A phenylalanine, the only aromatic residue in this binding site, sits just ahead of a glycine-rich tail. It belongs to our target, the sulfur carrier protein ThiS from Candidatus Pelagibacteraceae. Every structure and outcome here is a computed prediction, never an assay measurement.

The target sequence: MEIQLNGNAYPLDKECNIDDFLSKLSIDKTKVAVELNKSVVPKDKYSVTKLAHKDVVEIVTFIGGG

The starting binder, an antibody Fv: VH: QVQLQESGPGLVKPSETLSLTCTVSGGSISGGYYSWGWIRQPPGKGLEWIGSIFYDGSTNYNPSLKSRVTISVDTSKNQFSLKMNSMTAADTAVYYCARERQSIIPDDPNVPTSWIGYWGQGTLVTVSS VL: QSALTQPPSVSGAPGQRVAISCTGSSAYLAANGNVHWYQQLPRTAPKLLIYGGSKRPSGVPDRFSGSQSGTSASLVITGLQPEDEADYFCQSLDNSRRVLVFGTGTKVTVL

The two are predicted to dock like this:
């Protein structure tokens, strides 16, 4: 299956949740925010929010204090 | 569509403090994951980033200006502001407010990037005695 | 203090292709997607033209394209039109200092 990650096509071997996806990318989830289909996903929902084919994912990073 | 508008005095005396406000319409400062910044352009010259405030209240400033710059946000008025102390003639410029986006680069996700999606129309600030 | 260098000017006749280079240290240019471009029409604010190295925001004509190759980034304008006469700036994020850095700017003249 395939998603859009920050404007780029990104293949996924299988369905995964946002926690697993960020871990696969080696991203510290405390330093980002995730938008799924233009809506912010609360961090306490990462483990129960699954990515599906054609989902639009934007990972926003914190450069300042966060 | 988000729009930004600068307001403040066009003339500042040397050694005084510049105070500018940016009013955001068509969207909320607290409604997304953006940073809010200030950029300046001396007449006929290039662009210089001054600094930004993030949605969590943290700030980053251009190191060359950091000692005299403060950026703040007032979410109840949907505004953010720039204060710059100790103005000199070299600070004469058009000042722009901006909405910035911080993002990962998909091919290298631990390398962040940032761009300016929306600019205000700019306000000329002249420093003159 | 700008770490991104652009030619001061380029020119072309209507219908021609022009290219604007943006060069700097590998800290800016090694990651494809850390270069963004702005168009500044005379006496107006800059506006985002290209982001993420090559992506066009809605409303930007497809005659504008961006690319990046090792040591430089490039903005290309094909089918040059009189309204393309403007200043063009590249911009990157300096990750080590956490600051936005603009290029030196390029004036495009349509002959």
């Amino acid at each position: 299956m395939e998603i859009q990650l920050n404007g780029n096509a990104y293949p996924l071997d299988k369905e995964c949740n946002i926690d697993d996806f960020l871990s696969k990318l080696s991203i510290d989830k405390t330093k980002v925010a995730v938008e799924l289909n233009k809506s912010v996903v609360p961090k306490d929902k990462y483990s129960v929010t699954k990515l599906a084919h054609k989902d639009v994912v934007e990972i926003v990073t914190f450069i300042g204090g966060g | 569509q988000v729009q930004l508008q600068e307001s403040g005095p066009g003339l500042v005396k040397p050694s005084e403090t510049l105070s500018l406000t940016c009013t955001v319409s068509g969207g909320s400062i607290s409604g997304g994951y953006y940073s809010w910044g200030w950029i300046r352009q001396p007449p006929g010259k290039g662009l210089e980033w001054i600094g930004s405030i993030f949605y969590d209240g943290s700030t980053n400033y251009n190191p060359s200006l950091k000692s005299r710059v403060t950026i703040s946000v007032d979410t109840s008025k949907n505004q953010f502001s720039l204060k710059m102390n100790s103005m000199t003639a070299a600070d004469t410029a058009v000042y722009y407010c901006a909405r910035e986006r911080q993002s990962i680069i998909p091919d290298d996700p631990n390398v962040p990037t940032s761009w300016i999606g929306y600019w205000g129309q700019g306000t000329l600030v002249t420093v003159s005695s | 203090q700008s770490a991104l260098t652009q030619p001061p000017s380029v020119s072309g006749a209507p219908g021609q292709r022009v290219a604007i280079s943006c060069t700097g240290s590998s800290a800016y240019l090694a990651a494809n997607g850390n270069v963004h471009w702005y168009q500044q029409l005379p006496r107006t604010a800059p506006k985002l033209l290209i982001y993420g190295g090559s992506k066009r925001p809605s409303g930007v004509p497809d005659r504008f394209s961006g690319s990046q190759s090792g040591t430089s980034a490039s903005l290309v304008i094909t089918g040059l039109q009189p309204e393309d006469e403007a200043d063009y700036f590249c911009q990157s994020l300096d990750n080590s200092r956490r600051v936005l850095v603009f290029g030196t700017g390029t004036k495009v003249t349509v002959l």

Numbering runs sequentially along each chain. At the start, heavy-chain CDR-H3 lies along target Ile59 to Thr61, while both antibody chains gather around target Ile63, next to that phenylalanine, Phe62. Each round alters the incumbent, the best design so far.

## Round 1: heavy-chain 56

Q: How would binding shift with heavy-chain D56L?

A: It would likely weaken. Asp56, in CDR-H2, has no lasting target contact, and the leucine variant cannot be placed reliably, so contacts leave the loss unexplained. The starting design stays.

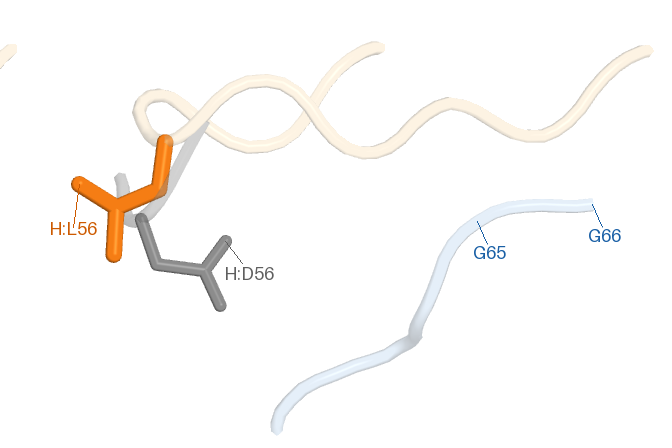
Heavy-chain D56L near target Gly65 and Gly66, with the old side chain gray, the new one orange and target residues blue. These views use one predicted model apiece and draw its polar contacts as dashes; some don't hold up in repeat predictions, and the text doesn't count them.

## Round 2: heavy-chain 104 and 113

Q: Suppose we swap in heavy-chain I104N/T113V. Is that an upgrade?

A: No, a predicted downgrade. In CDR-H3, Ile104 pairs its backbone with target Ile59 and rests against target Asn6, Ile59 and Thr61, while Thr113 only grazes target Ile63. The variant's pose is uncertain. Losing a hydrophobic side chain at 104 may be costly, but this round cannot separate the changes. Neither is kept.

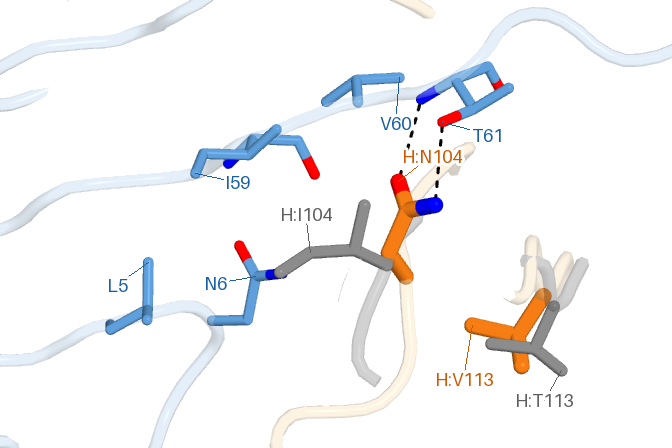
Heavy-chain I104N/T113V with target Leu5, Asn6, Ile59, Val60 and Thr61.

## Round 3: heavy-chain 103

Q: Does the heavy-chain S103L variant bind more tightly than the incumbent?

A: Yes, more tightly, by prediction. Ser103 hydrogen-bonds to target Asn6; leucine instead lies against Asn6 and target Val60. Heavy-chain Arg101 gains a salt bridge to target Glu58, though heavy-chain Ile104 and Pro106 lose some packing. Covering nonpolar surface seems worth more here than the serine's bond. S103L is carried forward.

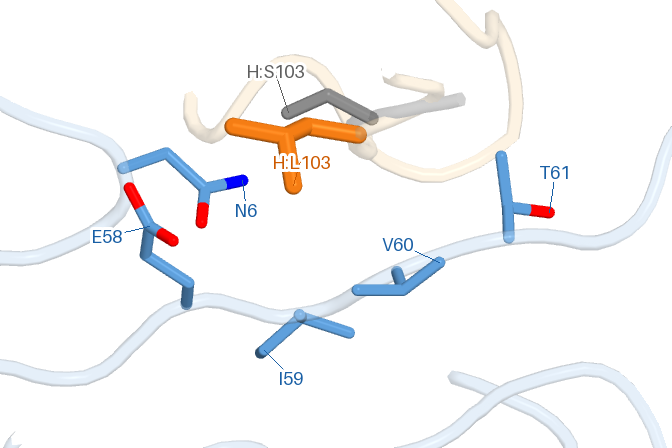
Heavy-chain S103L with target Asn6, Glu58 and Val60.

## Round 4: heavy-chain 104

Q: Would heavy-chain I104V hurt how the binder sticks?

A: No, likely no real effect. Valine, one carbon shorter, no longer reaches target Ile27. It retains the backbone hydrogen bonds to target Asn6 and Ile59 and the packing against Ile59 and Thr61, which apparently suffice. The incumbent keeps isoleucine.

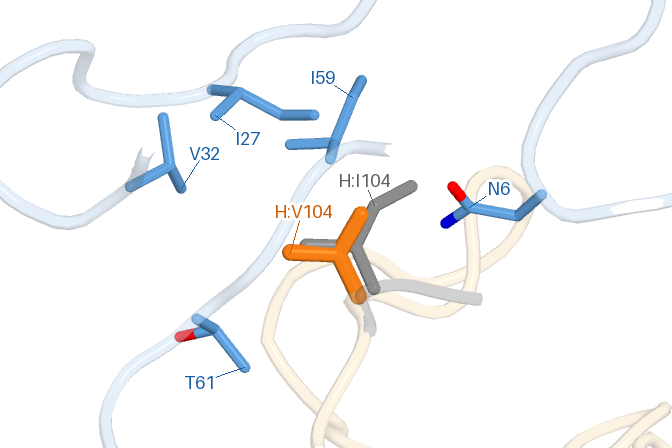
Heavy-chain I104V with target Asn6, Ile27, Ile59 and Thr61.

## Round 5: heavy-chain 54

Q: What happens to binding with heavy-chain F54Y?

A: It probably strengthens. Phe54, in CDR-H2, leans on target Ile63 and Gly64. Tyrosine meets target Phe62 and hydrogen-bonds to the Ile63 backbone, plausibly through its added hydroxyl. Light-chain Arg98 picks up target Gly64, while heavy-chain Pro112 leaves Ile63. F54Y joins the incumbent.

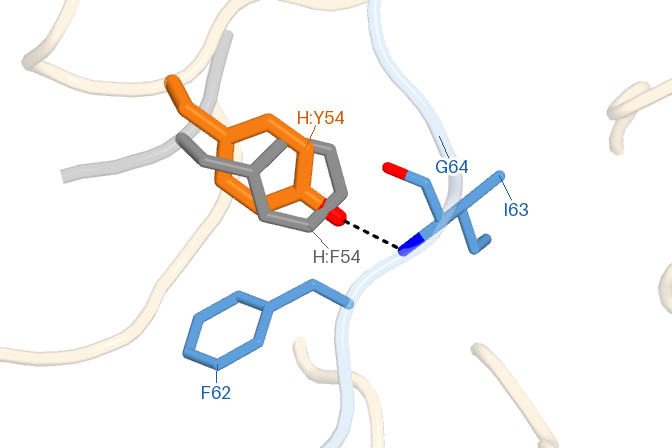
Heavy-chain F54Y with target Phe62, Ile63 and Gly64.

## Round 6: heavy-chain 102

Q: Suppose we try heavy-chain Q102E. Is that a step up?

A: No, a predicted step down. Glutamate preserves glutamine's backbone pairing with target Thr61 and even adds a hydrogen bond there, but loses contact with target Ile63. Heavy-chain Tyr54 and light-chain Leu93 and Arg98 also lose their grip on Ile63. A negative charge may sit badly beside this hydrophobic residue. Gln102 stays.

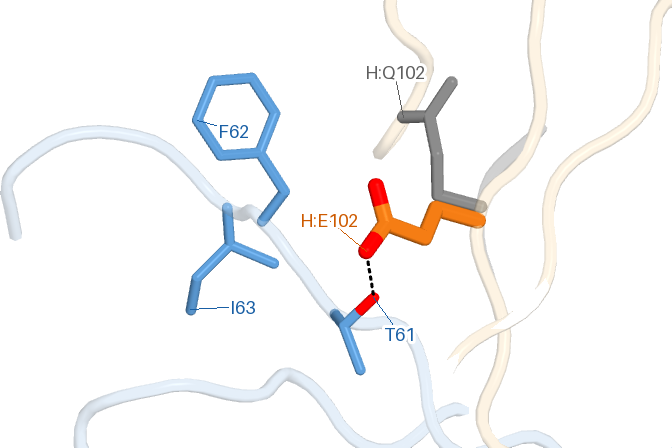
Heavy-chain Q102E with target Thr61, Phe62 and Ile63.

## Round 7: heavy-chain 104

Q: Does heavy-chain I104N alone bind more tightly than the incumbent?

A: No, far less tightly in the prediction, and with no dependable pose. Asparagine could in principle make the same backbone bonds as isoleucine. Since valine is tolerated, the surface at target Ile59 and Thr61 seems to need a nonpolar, perhaps beta-branched, side chain. The change is dropped.

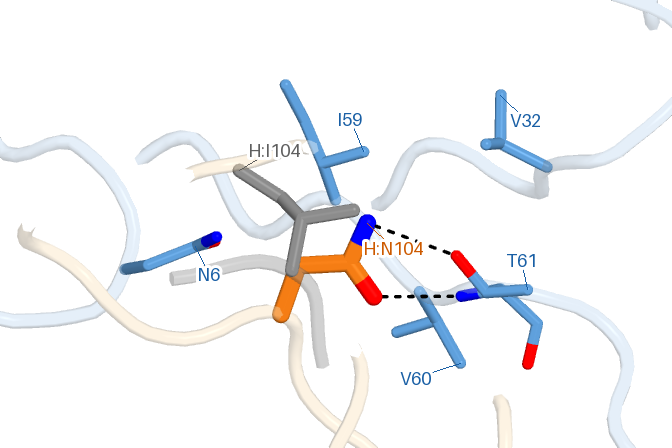
Heavy-chain I104N with target Asn6, Ile59 and Thr61.

## Round 8: heavy-chain 54 and 112

Q: Would heavy-chain Y54R/P112S hurt binding?

A: Yes, it is predicted to hurt. Arginine still touches target Phe62 but lacks tyrosine's bond to the Ile63 backbone. Ser112 settles against target Thr61, which proline only brushes. Heavy-chain Asn60 gains target Ile63, and light-chain Lys55 bonds to the target Asn6 backbone. The missing tyrosine bond could explain the decline, but so could a loop loosened without its proline. The incumbent stands.

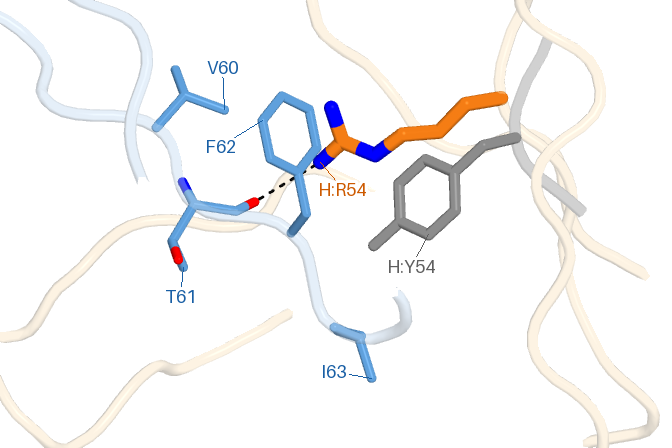
Heavy-chain Y54R with target Thr61, Phe62 and Ile63.

## Round 9: light-chain 93

Q: How would binding respond to light-chain L93A?

A: It would likely weaken sharply. Leu93, in CDR-L3, presses against target Ile63, and alanine falls short. Heavy-chain Tyr54 loses its hydrogen bond, heavy-chain Gln102 its packing on target Thr61, and light-chain Arg98 its contact with target Gly64. Leucine's bulk may position the tail for all these partners, and it stays.

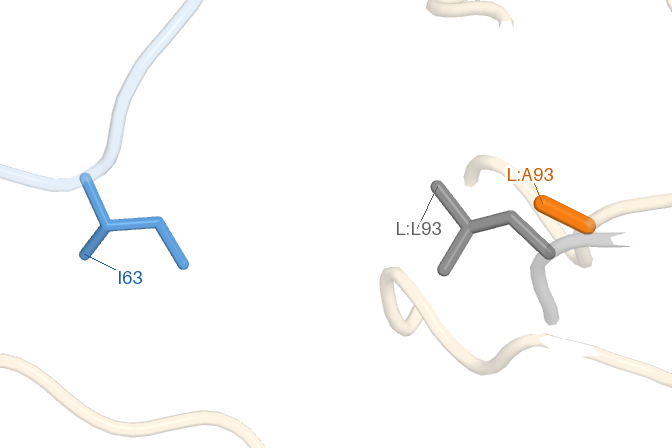
Light-chain L93A with target Ile63.

## Round 10: heavy-chain 60

Q: Suppose we put in heavy-chain N60L. Is that an upgrade?

A: No, a computed downgrade. Asn60, in CDR-H2, hydrogen-bonds to the target Gly64 backbone; leucine simply rests on Ile63 and Gly64. Heavy-chain Tyr54 shifts onto those same residues, abandoning target Phe62 and its own hydrogen bond. Although heavy-chain Ser58 gains a bond to target Gly65, the tail's exposed backbone seems better served by asparagine, which remains.

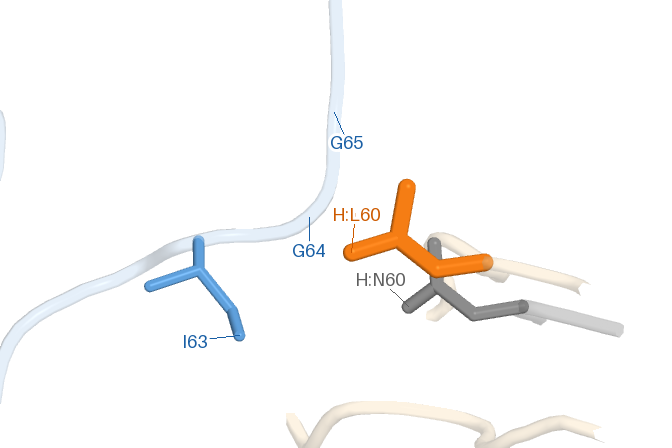
Heavy-chain N60L with target Ile63, Gly64 and Gly65.

## Round 11: heavy-chain 54

Q: Does heavy-chain Y54W give a tighter binder than the incumbent?

A: No, a looser one is expected. Tryptophan keeps the contact with target Phe62 but misses the Ile63 backbone, and light-chain Arg98 slips off target Gly64. Phenylalanine, arginine and tryptophan all lack tyrosine's bond, suggesting that a well-placed hydroxyl matters more than size. Tyr54 stays.

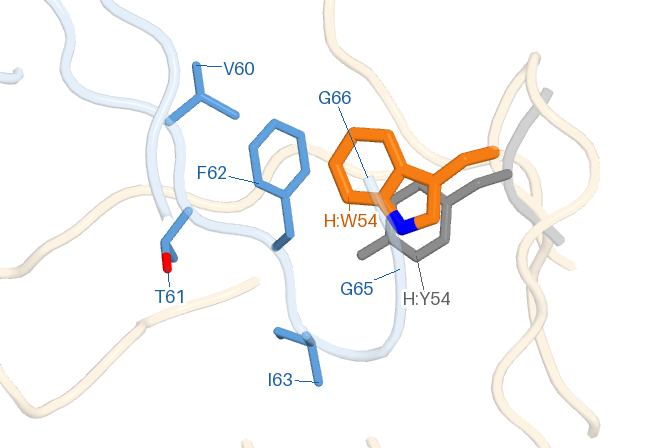
Heavy-chain Y54W with target Phe62 and Ile63.

## Round 12: heavy-chain 101 and light-chain 98

Q: Would heavy-chain R101S with light-chain R98Q harm binding?

A: Yes, badly, the prediction says. Heavy-chain Arg101 forms salt bridges with target Glu35 and Glu58. Light-chain Arg98 lies along target Ile63 and Gly64 and bonds to the Gly65 backbone. Both positive charges disappear, and no trustworthy pose emerges. We cannot divide the blame, and both arginines stay.

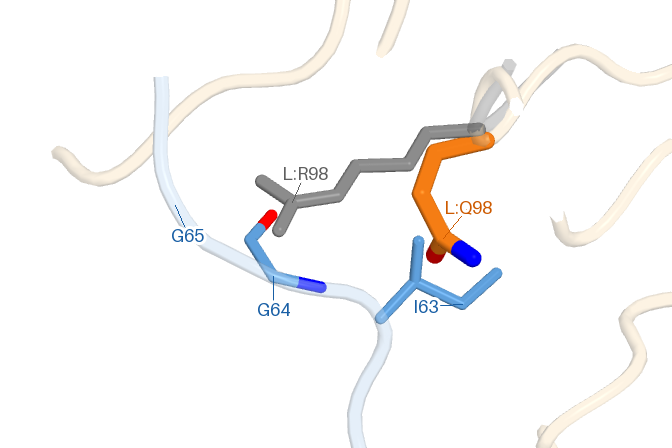
Light-chain R98Q, with the variant laid onto the earlier design's pose, beside target Ile63, Gly64 and Gly65.

## Round 13: heavy-chain 104 and 106

Q: How would binding shift with heavy-chain I104V/P106I?

A: It would probably strengthen greatly. Val104 keeps isoleucine's contacts, and Ile106 meets target Leu5 and Asn6 just as proline does. Elsewhere, heavy-chain Asn60 gains target Ile63, heavy-chain Gln102 gains target Phe62, and light-chain Lys55 bonds to the target Asn6 backbone.

Since I104V was neutral on an earlier incumbent, P106I is the likelier cause. Isoleucine may fit Leu5 better or free the loop's backbone, though the contacts cannot tell us which. Both changes are carried forward.

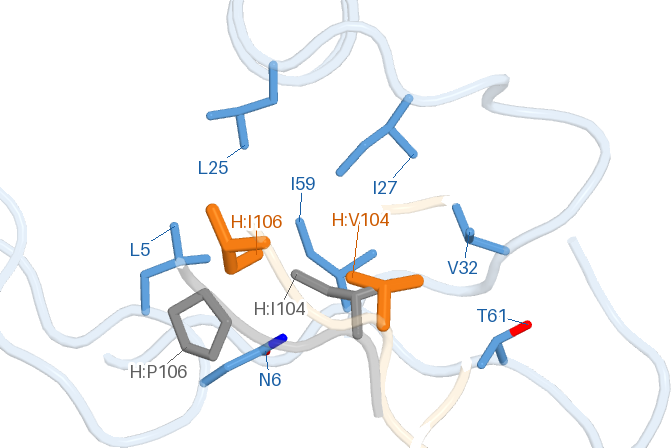
Heavy-chain I104V/P106I with target Leu5, Asn6, Ile59 and Thr61.

## Round 14: heavy-chain 106 and light-chain 55

Q: Suppose we combine heavy-chain I106P with light-chain K55N. Is that an improvement?

A: No, a large predicted setback. Proline touches target Leu5 but loses Asn6. In CDR-L2, Asn55 keeps lysine's contact with target Gly7 but not its bond to the Asn6 backbone. The recent gains at heavy-chain Asn60 and Gln102 vanish, as does light-chain Asn95's bond to target Gly64. Either change might be responsible, and neither is kept.

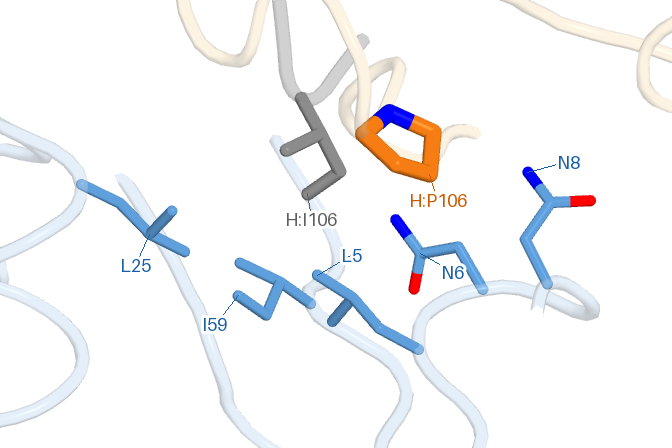
Heavy-chain I106P with target Leu5, Asn6 and Asn8.

## Round 15: heavy-chain 33

Q: Does the heavy-chain Y33L variant hold on more tightly than the incumbent?

A: No, about as tightly, by prediction. Tyr33, in CDR-H1, spans target Ala33, Val40, Val60 and Phe62. Leucine keeps the valines, trading the others for target Glu35. Nonpolar cover seems to be enough here, with or without a ring. The incumbent retains tyrosine.

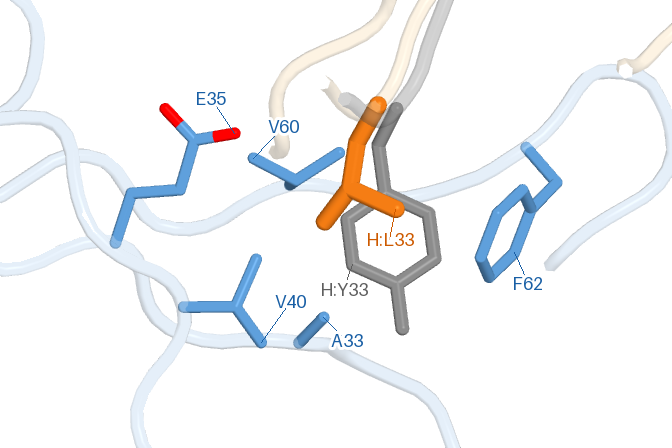
Heavy-chain Y33L with target Ala33, Glu35, Val40, Val60 and Phe62.

## Round 16: light-chain 55

Q: Would light-chain K55N by itself hurt binding?

A: No, likely no real effect. Asparagine again touches target Gly7 and forgoes the bond to the Asn6 backbone, so that bond looks dispensable. This points to the loss of heavy-chain Ile106 as the main trouble in round 14. Lys55 stays.

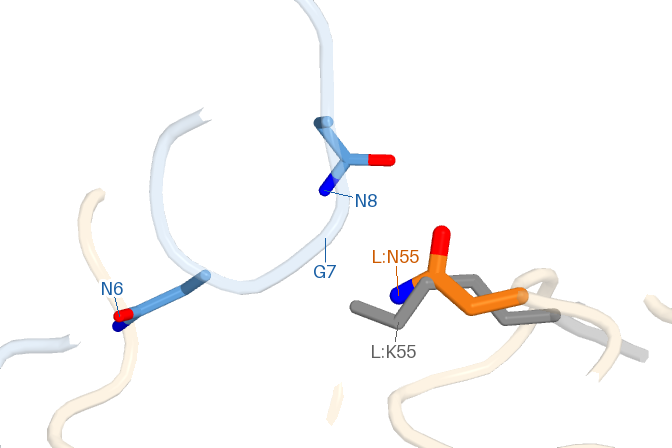
Light-chain K55N with target Asn6, Gly7 and Asn8.

## What the target asks of a binder

The overall best design comes from round 13 and carries heavy-chain F54Y/S103L/I104V/P106I. It is predicted to bind far better than the start, with a confidently modelled interface.

Its sequence: VH: QVQLQESGPGLVKPSETLSLTCTVSGGSISGGYYSWGWIRQPPGKGLEWIGSIYYDGSTNYNPSLKSRVTISVDTSKNQFSLKMNSMTAADTAVYYCARERQLVIIDDPNVPTSWIGYWGQGTLVTVSS VL: QSALTQPPSVSGAPGQRVAISCTGSSAYLAANGNVHWYQQLPRTAPKLLIYGGSKRPSGVPDRFSGSQSGTSASLVITGLQPEDEADYFCQSLDNSRRVLVFGTGTKVTVL

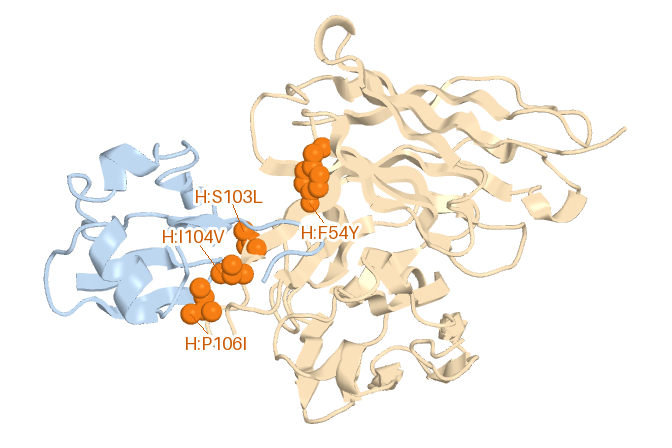
The final complex, with the target pale blue, the binder pale orange and side chains that differ from the start as orange spheres.

The predictions favor a CDR-H3 that pairs its backbone with target Ile59 and Thr61 and presents hydrophobic side chains: leucine at heavy-chain 103, valine or isoleucine at 104, and isoleucine at 106. Heavy-chain Arg101 complements target Glu35 and Glu58, though it is never changed alone.

Around target Phe62, Ile63 and the glycine tail, they favor leucine's bulk at light-chain 93, tyrosine at heavy-chain 54, and neutral amides at heavy-chain 60 and 102. Heavy-chain 33 and light-chain 55 tolerate the substitutions tried.

They disfavor asparagine at heavy-chain 104, a negative charge at 102, leucine at 56 or 60, shrinking light-chain Leu93, and removing heavy-chain Arg101 and light-chain Arg98 together.